Scientist: The target is a winged helix-turn-helix domain-containing protein from Dokdonella, possibly just one domain of it: MRSPITYLFDDFRLDRSARELRRDGVPVTVPTRVFDCLLYLIENRERAVGRDELVAALWGRVDVSDAQLGQIVLRARRAIGDDGNDQRYIRTMPKFGYRWLA

The starting nanobody, numbered sequentially along its chain: QVQLQESGGGLVQAGGSLRLSCVASGRIDDLNLNVWFRQAPGKERKFVAAIKDDRGTYAESVKGRFTISRDNAKNTVHLQMNSLKPEDTAVYYCHSYDFGEGRSYWGKGTQVTVSS

In silico complex, binder last:
Amino acid sequence: MRSPITYLFDDFRLDRSARELRRDGVPVTVPTRVFDCLLYLIENRERAVGRDELVAALWGRVDVSDAQLGQIVLRARRAIGDDGNDQRYIRTMPKFGYRWLA
Amino acid sequence: QVQLQESGGGLVQAGGSLRLSCVASGRIDDLNLNVWFRQAPGKERKFVAAIKDDRGTYAESVKGRFTISRDNAKNTVHLQMNSLKPEDTAVYYCHSYDFGEGRSYWGKGTQVTVSS
């Protein structure tokens, strides 16, 4: 089974193989951990991704604070025009983790 | 293209031990996140343990009882399960996420049954 090479939402294009995010064809520069956050949530969009799983995926360790994870998620939301109030694409699942909506 | 095959499941008495193995058909290395999930009948699939950069992360319910490890030379991930309880009964799934390519791979699962 092959995952899509490109994910399209609103005016964004996330290219999995090129590891690029674009808005209306213009590159959106994000740190690697922010890009990996977006990609991981999208690749696992069929389910909610728990906090410990996401921390392991992004840092490879457990001693990451909720604030540190929250900052990466905040930056991921900002990169795609999402926010914590609307949560159009990244939904917070209270006391559990996050889920990609699309 | 990576394929994952789990083995080592079975029936065991409470308090016993099992060692699960997940063999990958392709290379797994430091760029992979390897995860064990489990799914009890009628329940959602739940995180058990993950390994990346030789560091293990564990669900609270299994801390101190389960140990995840990876043998990159053999493309194998292990889950050592000690002090097993009936609530550990589930199908255990191996998952590998390749950060280099941004791809997920899943095994077909192996049944673990813990009797009282």
């Amino acid at each position: 089974m092959r995952s899509p090479i490109t994910y399209l939402f609103d005016d964004f294009r996330l290219d999995r193989s090129a590891r690029e995010l674009r808005r209306d064809g213009v590159p959106v520069t994000v740190p690697t951990r922010v890009f990996d956050c977006l990609l991981y949530l999208i690749e696992n969009r069929e389910r909610a991704v728990g906090r410990d799983e996401l921390v392991a995926a992004l840092w490879g360790r457990v001693d990451v604070s909720d604030a540190q994870l929250g900052q990466i998620v905040l930056r991921a939301r900002r990169a795609i025009g999402d926010d914590g109030n609307d949560q159009r694409y990244i939904r917070t699942m209270p006391k559990f983790g996050y889920r990609w909506l699309a | 293209q990576v394929q994952l095959q789990e083995s080592g499941g079975g029936l065991v008495q409470a308090g016993g031990s099992l060692r699960l193995s997940c063999v990958a058909s392709g290379r797994i290395d430091d760029l992979n996140l390897n995860v064990w999930f489990r799914q009890a009948p009628g329940k959602e699939r739940k995180f058990v343990a993950a390994i990346k950069d030789d560091r293990g992360t564990y669900a609270e319910s299994v801390k101190g009882r389960f140990t995840i490890s990876r043998d990159n030379a053999k493309n194998t991930v292990h889950l050592q399960m000690n002090s097993l309880k009936p609530e550990d009964t589930a199908v255990y799934y191996c998952h590998s996420y390749d950060f280099g390519e941004g791809r997920s791979y899943w095994g077909k699962g192996t049944q673990v049954t813990v009797s009282s």

Colleague: All structures and binding effects here come from a model, with nothing measured in an assay.

Scientist: What does valine in place of the binder's Tyr97, in CDR3, do?

Colleague: Computed binding goes down sharply. The tyrosine rests against the target's Tyr40 and Glu43, while the mutant has no reliable placement. Valine is probably too short to cover that helical surface.

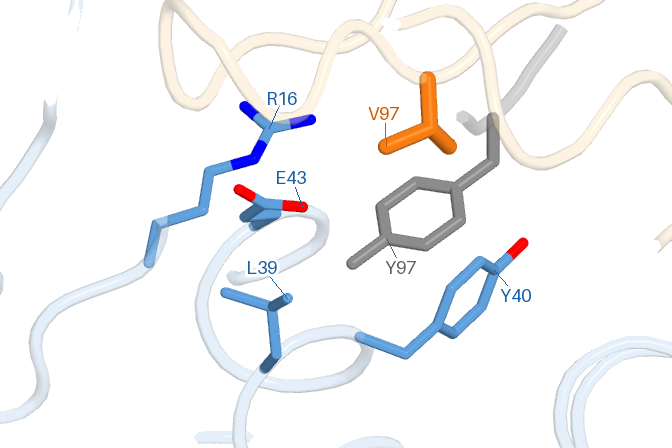
Valine in place of Tyr97 near target Leu39, Tyr40 and Glu43, with the old side chain gray, the new one orange and target residues blue. Only one of the repeated predictions is pictured each time, with dashes for its possible hydrogen bonds; the text counts only contacts that most of the models share.

Scientist: And glutamine in place of Gly102, in the same loop?

Colleague: That is a large predicted loss. The glycine only grazes the target's Arg16, Leu39 and Glu43, and with glutamine the docking becomes uncertain. The loop may depend on glycine's small size or backbone freedom.

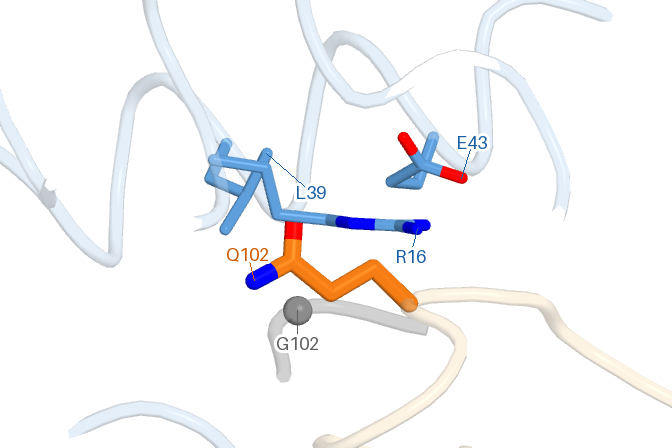
Glutamine in place of Gly102, with target Arg16, Leu39 and Glu43.

Scientist: How about leucine in place of nearby Gly100?

Colleague: Predicted binding is reduced, and the model cannot settle on a complex. This glycine makes no lasting contact with the target, so contacts don't explain the loss. Loop shape might.

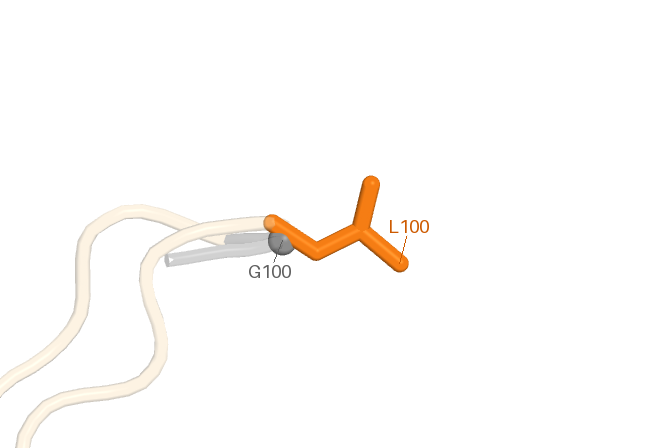
Leucine in place of Gly100, with no target residue close enough to draw.

Scientist: In CDR2, what about isoleucine in place of Thr57?

Colleague: The predicted effect is negative. Threonine lies against the target's Ala56 and Val62, but the isoleucine candidate has no dependable pose. Although those neighbors are hydrophobic, there may be little room for a larger side chain.

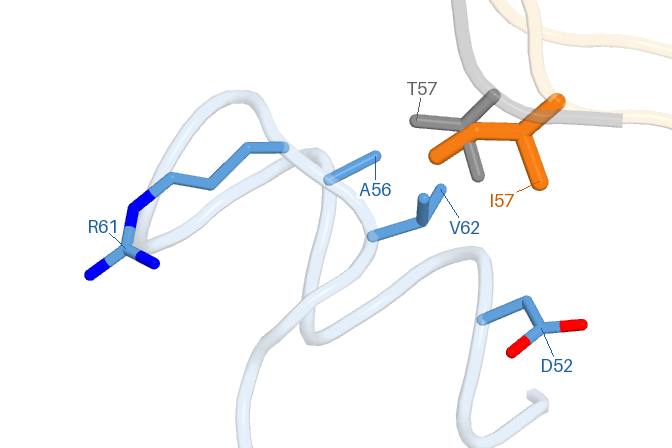
Isoleucine in place of Thr57, with target Asp52, Ala56, Arg61 and Val62.

Scientist: What happens with glycine in place of Tyr97?

Colleague: Computed binding goes down steeply. Nothing remains of the ring that met the target's Tyr40 and Glu43, and the binding arrangement is unresolved. Together with valine, this suggests the position needs a large side chain.

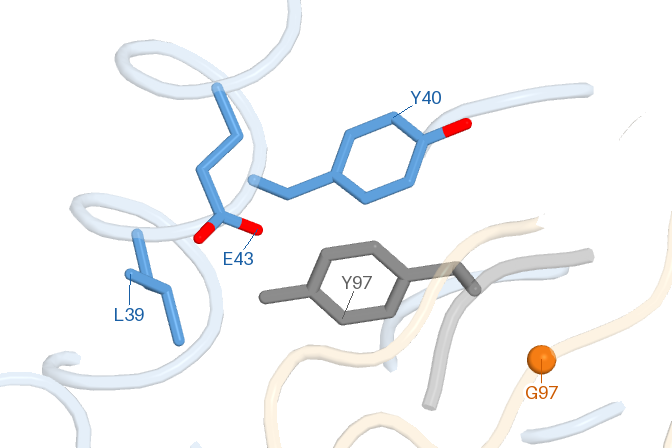
Glycine in place of Tyr97, with target Leu39, Tyr40 and Glu43.

Scientist: And histidine in place of Arg55, in CDR2?

Colleague: It gives a predicted loss. The arginine touches the target's Arg61 despite their like charges, whereas histidine holds no steady contact. The binder's Phe47 shifts from target Glu53 to Ala56, its Leu33 leaves target Tyr40, and its Lys52 leaves target Gly60. Binder Arg45 also approaches target Arg47, so one repulsion seems to be traded for another.

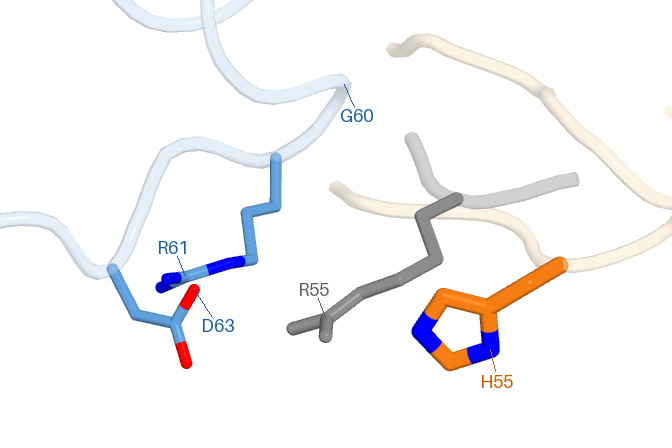
Histidine in place of Arg55, with target Gly60, Arg61 and Asp63.

Scientist: What does aspartate in place of Gly102 do?

Colleague: The predicted effect is strongly negative. Glycine's light contact with the target's Arg16, Leu39 and Glu43 gives way to an uncertain pose. An acid could in principle pair with that arginine, but the cost of replacing glycine apparently dominates.

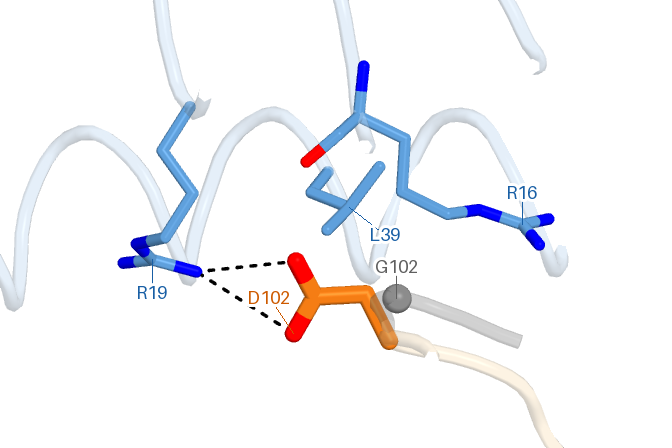
Aspartate in place of Gly102, with target Arg16, Arg19 and Leu39.

Scientist: The next candidate has serine in place of Ala50 in CDR2, with leucine in place of Phe99 and valine in place of Ser104 in CDR3. How does it fare?

Colleague: Predicted binding is greatly reduced, with no trustworthy complex. In the incumbent, still the starting design, Phe99 presses against the target's Asp36 and Ala57, and its backbone hydrogen-bonds to target Arg19. Binder Ala50 just brushes target Ala56, as binder Ser104 does target Glu43 and Asn44. Losing the ring is a plausible cause, but no mutation is isolated.

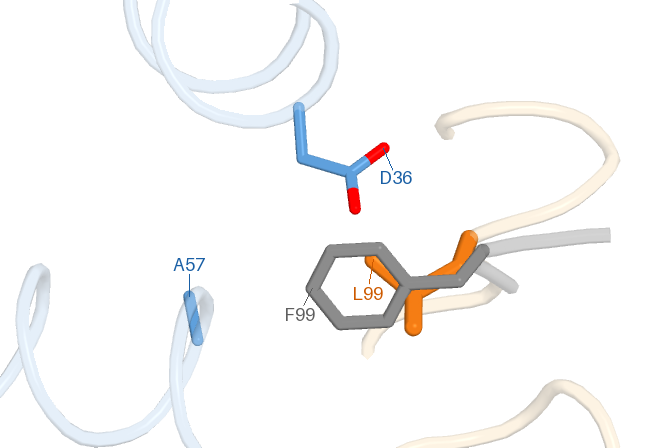
Leucine in place of Phe99, with target Asp36 and Ala57.

Scientist: What about tyrosine in place of Gly102?

Colleague: Computed binding goes down, though less than with glutamine or aspartate. Where glycine hardly touched, tyrosine lies against the target's Arg16, Arg19 and Leu39, hydrogen-bonding to Arg19 and, through its backbone, to Arg16. These contacts don't explain a loss, though they may partly offset the cost of giving up glycine.

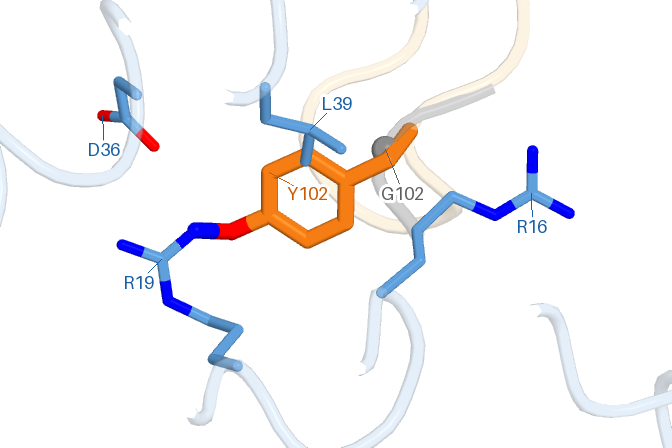
Tyrosine in place of Gly102, with target Arg16, Arg19, Asp36 and Leu39.

Scientist: Now take phenylalanine in place of Leu33 in CDR1, with glycine in place of Asp54 and glycine in place of Thr57 in CDR2.

Colleague: Predicted binding is improved, and this candidate becomes the incumbent. Phe33 covers the same target residues as leucine, Tyr40, Ala56 and Ala57, perhaps more fully. Binder position 54 stays clear of the target, and Gly57 keeps only a faint touch on target Val62. New hydrogen bonds join binder Lys52 to the backbone of target Ala57 and binder His95 to target Tyr40, while binder Trp106 meets target Arg47. The surfaces may sit closer, but no single mutation can take the credit.

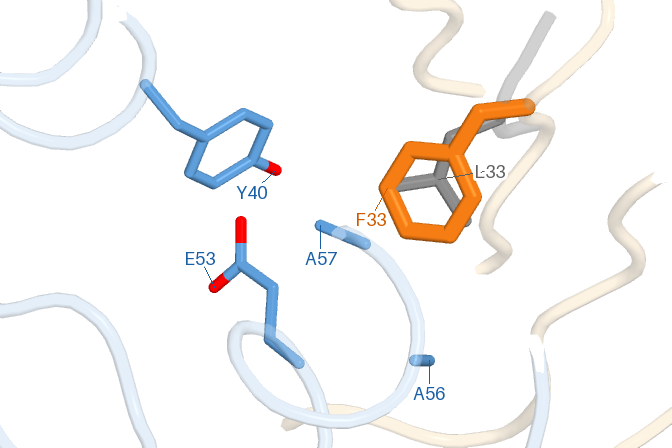
Phenylalanine in place of Leu33, with target Tyr40, Glu53, Ala56 and Ala57.

Scientist: On that incumbent, what does valine in place of Gly56 in CDR2 do?

Colleague: It brings a predicted gain and is carried forward. Glycine had no stable contact, while valine forms a backbone-to-backbone hydrogen bond with the target's Gly60. Binder Arg55 also moves away from the like charge of target Arg61, although binder Arg103 nears target Arg2. Valine probably helps by restricting the loop to a suitable shape.

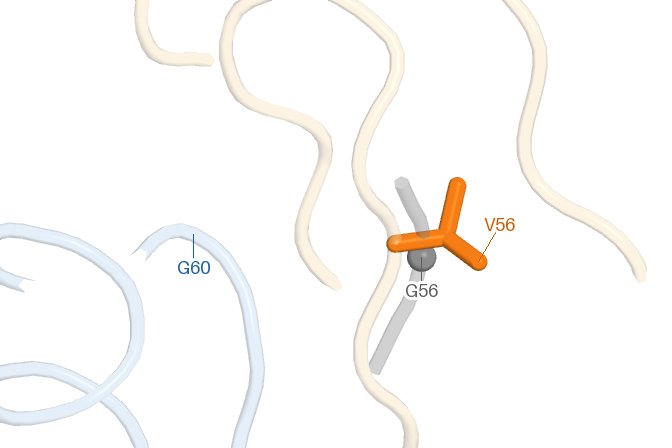
Valine in place of Gly56, with target Gly60.

Scientist: And valine in place of Lys52, in the same loop?

Colleague: Computed binding goes down a long way, and the pose becomes unreliable. Lysine lies along the target's Gly60 and hydrogen-bonds to the backbone of its Ala57, near a helix end. Exposed carbonyls there typically suit a positive donor, and valine has neither the reach nor the amine.

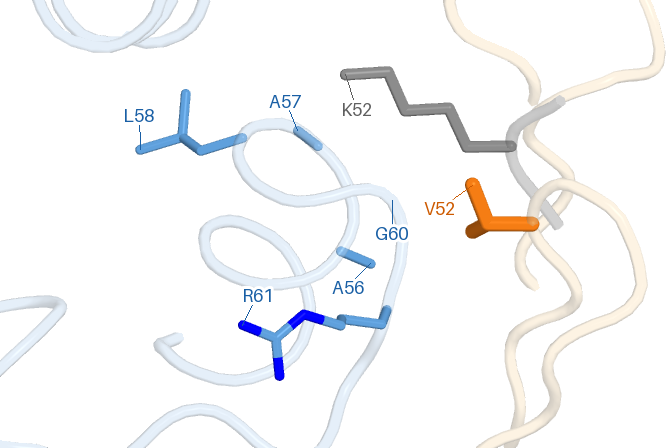
Valine in place of Lys52, with target Ala56, Ala57, Gly60 and Arg61.

Scientist: What about leucine in place of Tyr58 and tyrosine in place of Ala59, both in CDR2, plus leucine in place of Gly102?

Colleague: The predicted loss is large. Binder position 58 skims target Val62 either way, and Tyr59 just reaches target Asp52. Leu102 makes much fuller contact than glycine, against the target's Ile5, Tyr7, Arg16, Leu39 and Glu43. However, hydrogen bonds vanish between binder His95 and target Tyr40, and between the backbone of binder Glu101 and target Arg16. Leu102 may displace CDR3, though the other mutations could contribute.

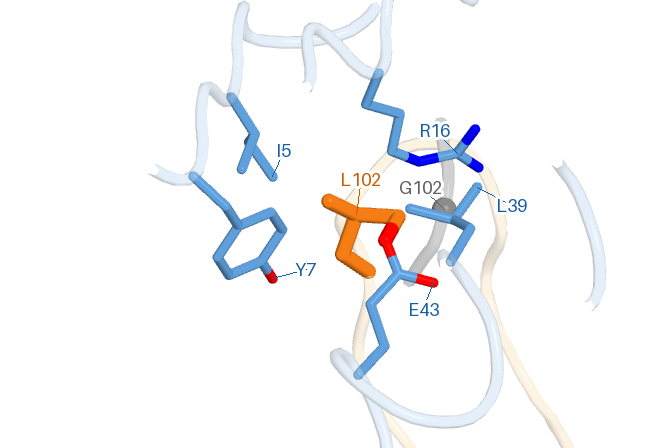
Leucine in place of Gly102, with target Ile5, Tyr7, Arg16, Leu39 and Glu43.

Scientist: Suppose the binder has leucine in place of Phe33, threonine in place of Gly57 and glutamine in place of Ser104.

Colleague: Predicted binding is much reduced, and no convincing complex emerges. The first two mutations restore starting residues, removing the ring from the target's Tyr40, Ala56 and Ala57 and adding bulk beside its Gly60 and Val62. The third replaces a serine that now hydrogen-bonds to target Asn44 and, through its backbone, to target Glu43. Any of them could be responsible.

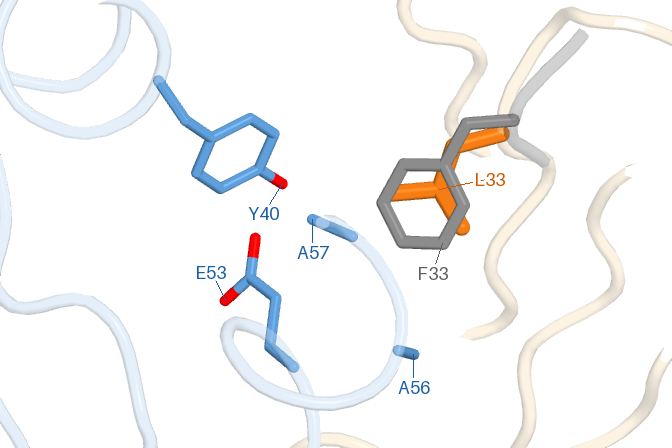
Leucine in place of Phe33, with target Tyr40, Glu53, Ala56 and Ala57.

Scientist: What does leucine in place of Gly57 do alone?

Colleague: Its predicted effect is heavily negative. Glycine only skirts the target's Gly60 and Val62, while leucine sits against its Asp52, Ala56 and Val62. Meanwhile binder Phe47 loses target Val62, binder Arg55 loses its hydrogen bond to the backbone of target Trp59, and binder Ser104 loses its backbone bond to target Glu43. Bulk here seems to wedge the surfaces apart, consistent with the isoleucine result.

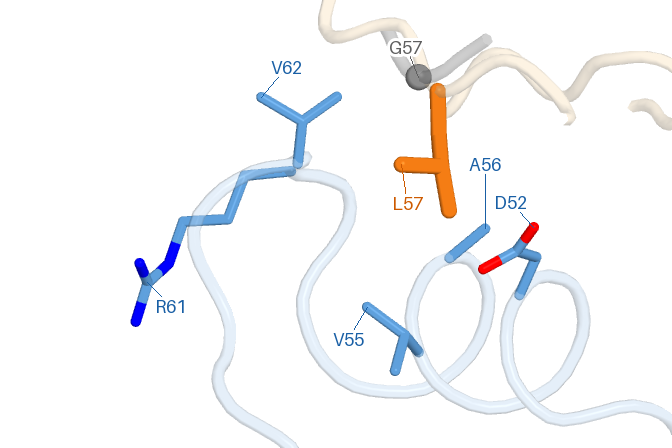
Leucine in place of Gly57, with target Asp52, Val55, Ala56, Arg61 and Val62.

Scientist: How about glycine in place of Ala50, tyrosine in place of Phe99 and alanine in place of Gly102?

Colleague: Computed binding goes down markedly, leaving the docking in doubt. The mutations remove a methyl beside target Ala56, add a hydroxyl to the ring lying on target Asp36 and Ala57, and add a methyl near target Arg16, Leu39 and Glu43. Their effects can't be separated, though other replacements of Gly102 are also predicted losses.

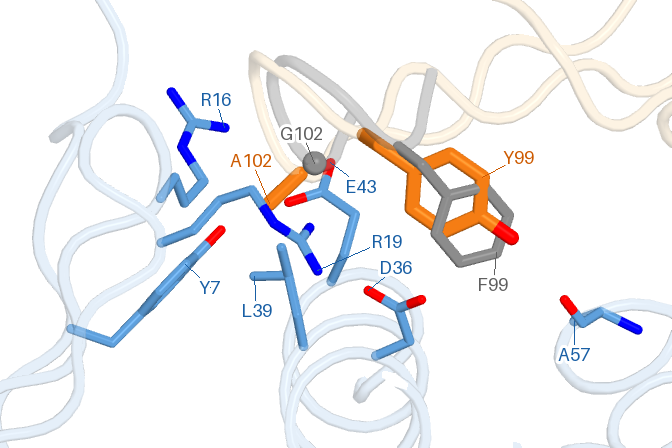
Tyrosine in place of Phe99 and alanine in place of Gly102, laid onto the earlier design's pose, with target Arg16, Arg19, Asp36, Leu39 and Ala57.

Scientist: And methionine in place of Ala50 by itself?

Colleague: That is a major predicted loss. Alanine scarcely meets the target's Ala56, while methionine extends across its Ala56, Gly60 and Arg61. Binder Arg55 loses both target Gly60 and the hydrogen bond to the backbone of target Trp59, ending up near target Arg61 again. The longer side chain appears to disturb CDR2's fit.

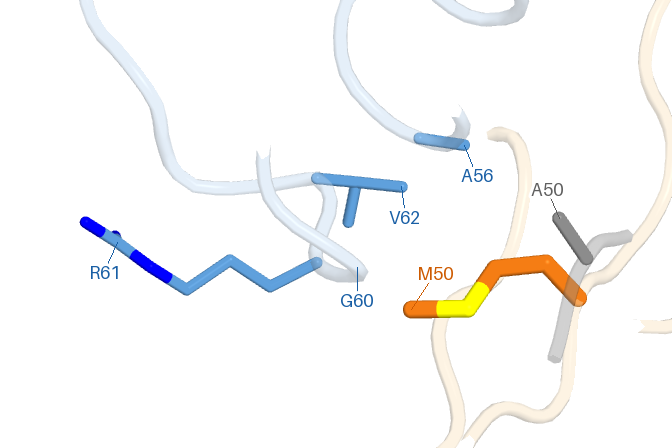
Methionine in place of Ala50, with target Ala56, Gly60, Arg61 and Val62.

Scientist: What does glycine in place of Tyr97 do in the present incumbent?

Colleague: Predicted binding is again severely reduced. Without the ring against the target's Tyr40 and Glu43, the model finds no secure placement. The gains elsewhere apparently can't compensate.

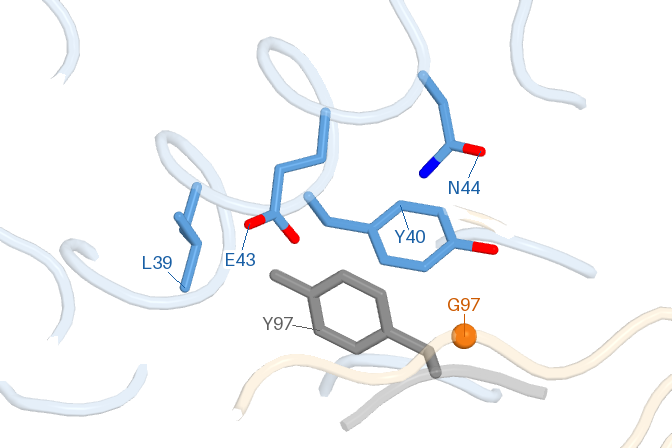
Glycine in place of Tyr97, with target Leu39, Tyr40, Glu43 and Asn44.

Scientist: And phenylalanine in place of Tyr97?

Colleague: Computed binding goes up, and the mutation is kept. The ring holds on to the target's Tyr40 and Glu43 and adds its Leu39, while binder Phe99 gains target Tyr40. Binder Arg103 withdraws from target Arg2 and Arg16, and the backbone of binder Glu101 loses its hydrogen bond to that Arg16. Dropping the hydroxyl probably lets the ring settle better into this partly hydrophobic patch.

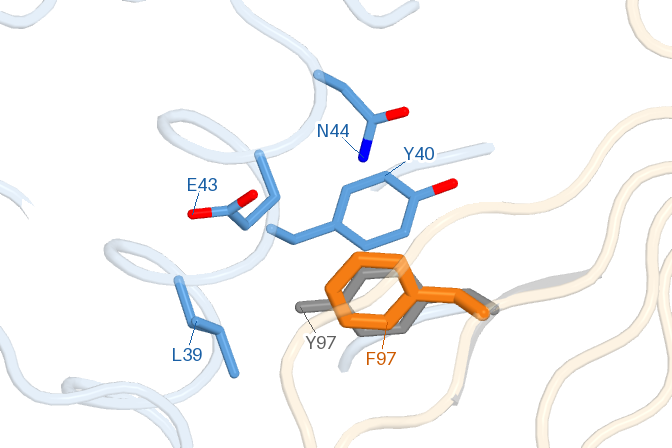
Phenylalanine in place of Tyr97, with target Leu39, Tyr40, Glu43 and Asn44.

Scientist: Which design is best overall?

Colleague: That last candidate, which has a confidently modelled interface and a large predicted gain over the start. It carries Phe33, Gly54, Val56, Gly57 and Phe97: QVQLQESGGGLVQAGGSLRLSCVASGRIDDLNFNVWFRQAPGKERKFVAAIKDGRVGYAESVKGRFTISRDNAKNTVHLQMNSLKPEDTAVYYCHSFDFGEGRSYWGKGTQVTVSS

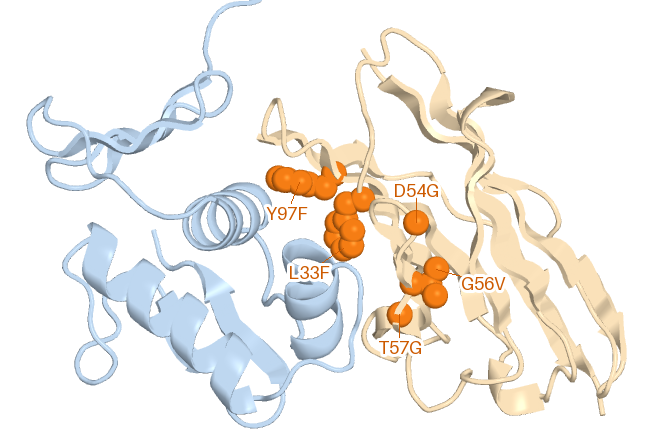
The whole final complex, with the target pale blue, the binder pale orange and side chains that differ from the start as orange spheres.

Scientist: So what does this target want from a binder?

Colleague: The predictions favor aromatic rings over its helices. The binder's Phe33, Phe97 and Phe99 surround target Tyr40 and extend to target Leu39, Ala56 and Ala57, with the clearest evidence for a ring at binder position 97. Framework residues contribute too, with Phe37 and Phe47 against target Glu53 and Trp106 against target Arg47.

Around those rings, the predictions favor well-placed polar groups. Binder Lys52 and Arg55 use their long side chains to reach the backbone of target Ala57 and Trp59, and binder Val56 pairs its backbone with that of target Gly60. Binder His95 and Ser104 hydrogen-bond to target Tyr40 and Asn44, the backbone of binder Phe99 bonds to target Arg19, and binder Glu101 forms a salt bridge with target Arg2.

They also favor keeping binder positions 50 and 57 small and retaining Gly100 and Gly102. Avoid shortening the binder's side chains at 52 and 97, and be wary of bringing its arginines close to the target's. Above all, avoid filling every apparent gap, since bulkier residues at 50, 57 and 102 add local contacts yet reduce predicted binding.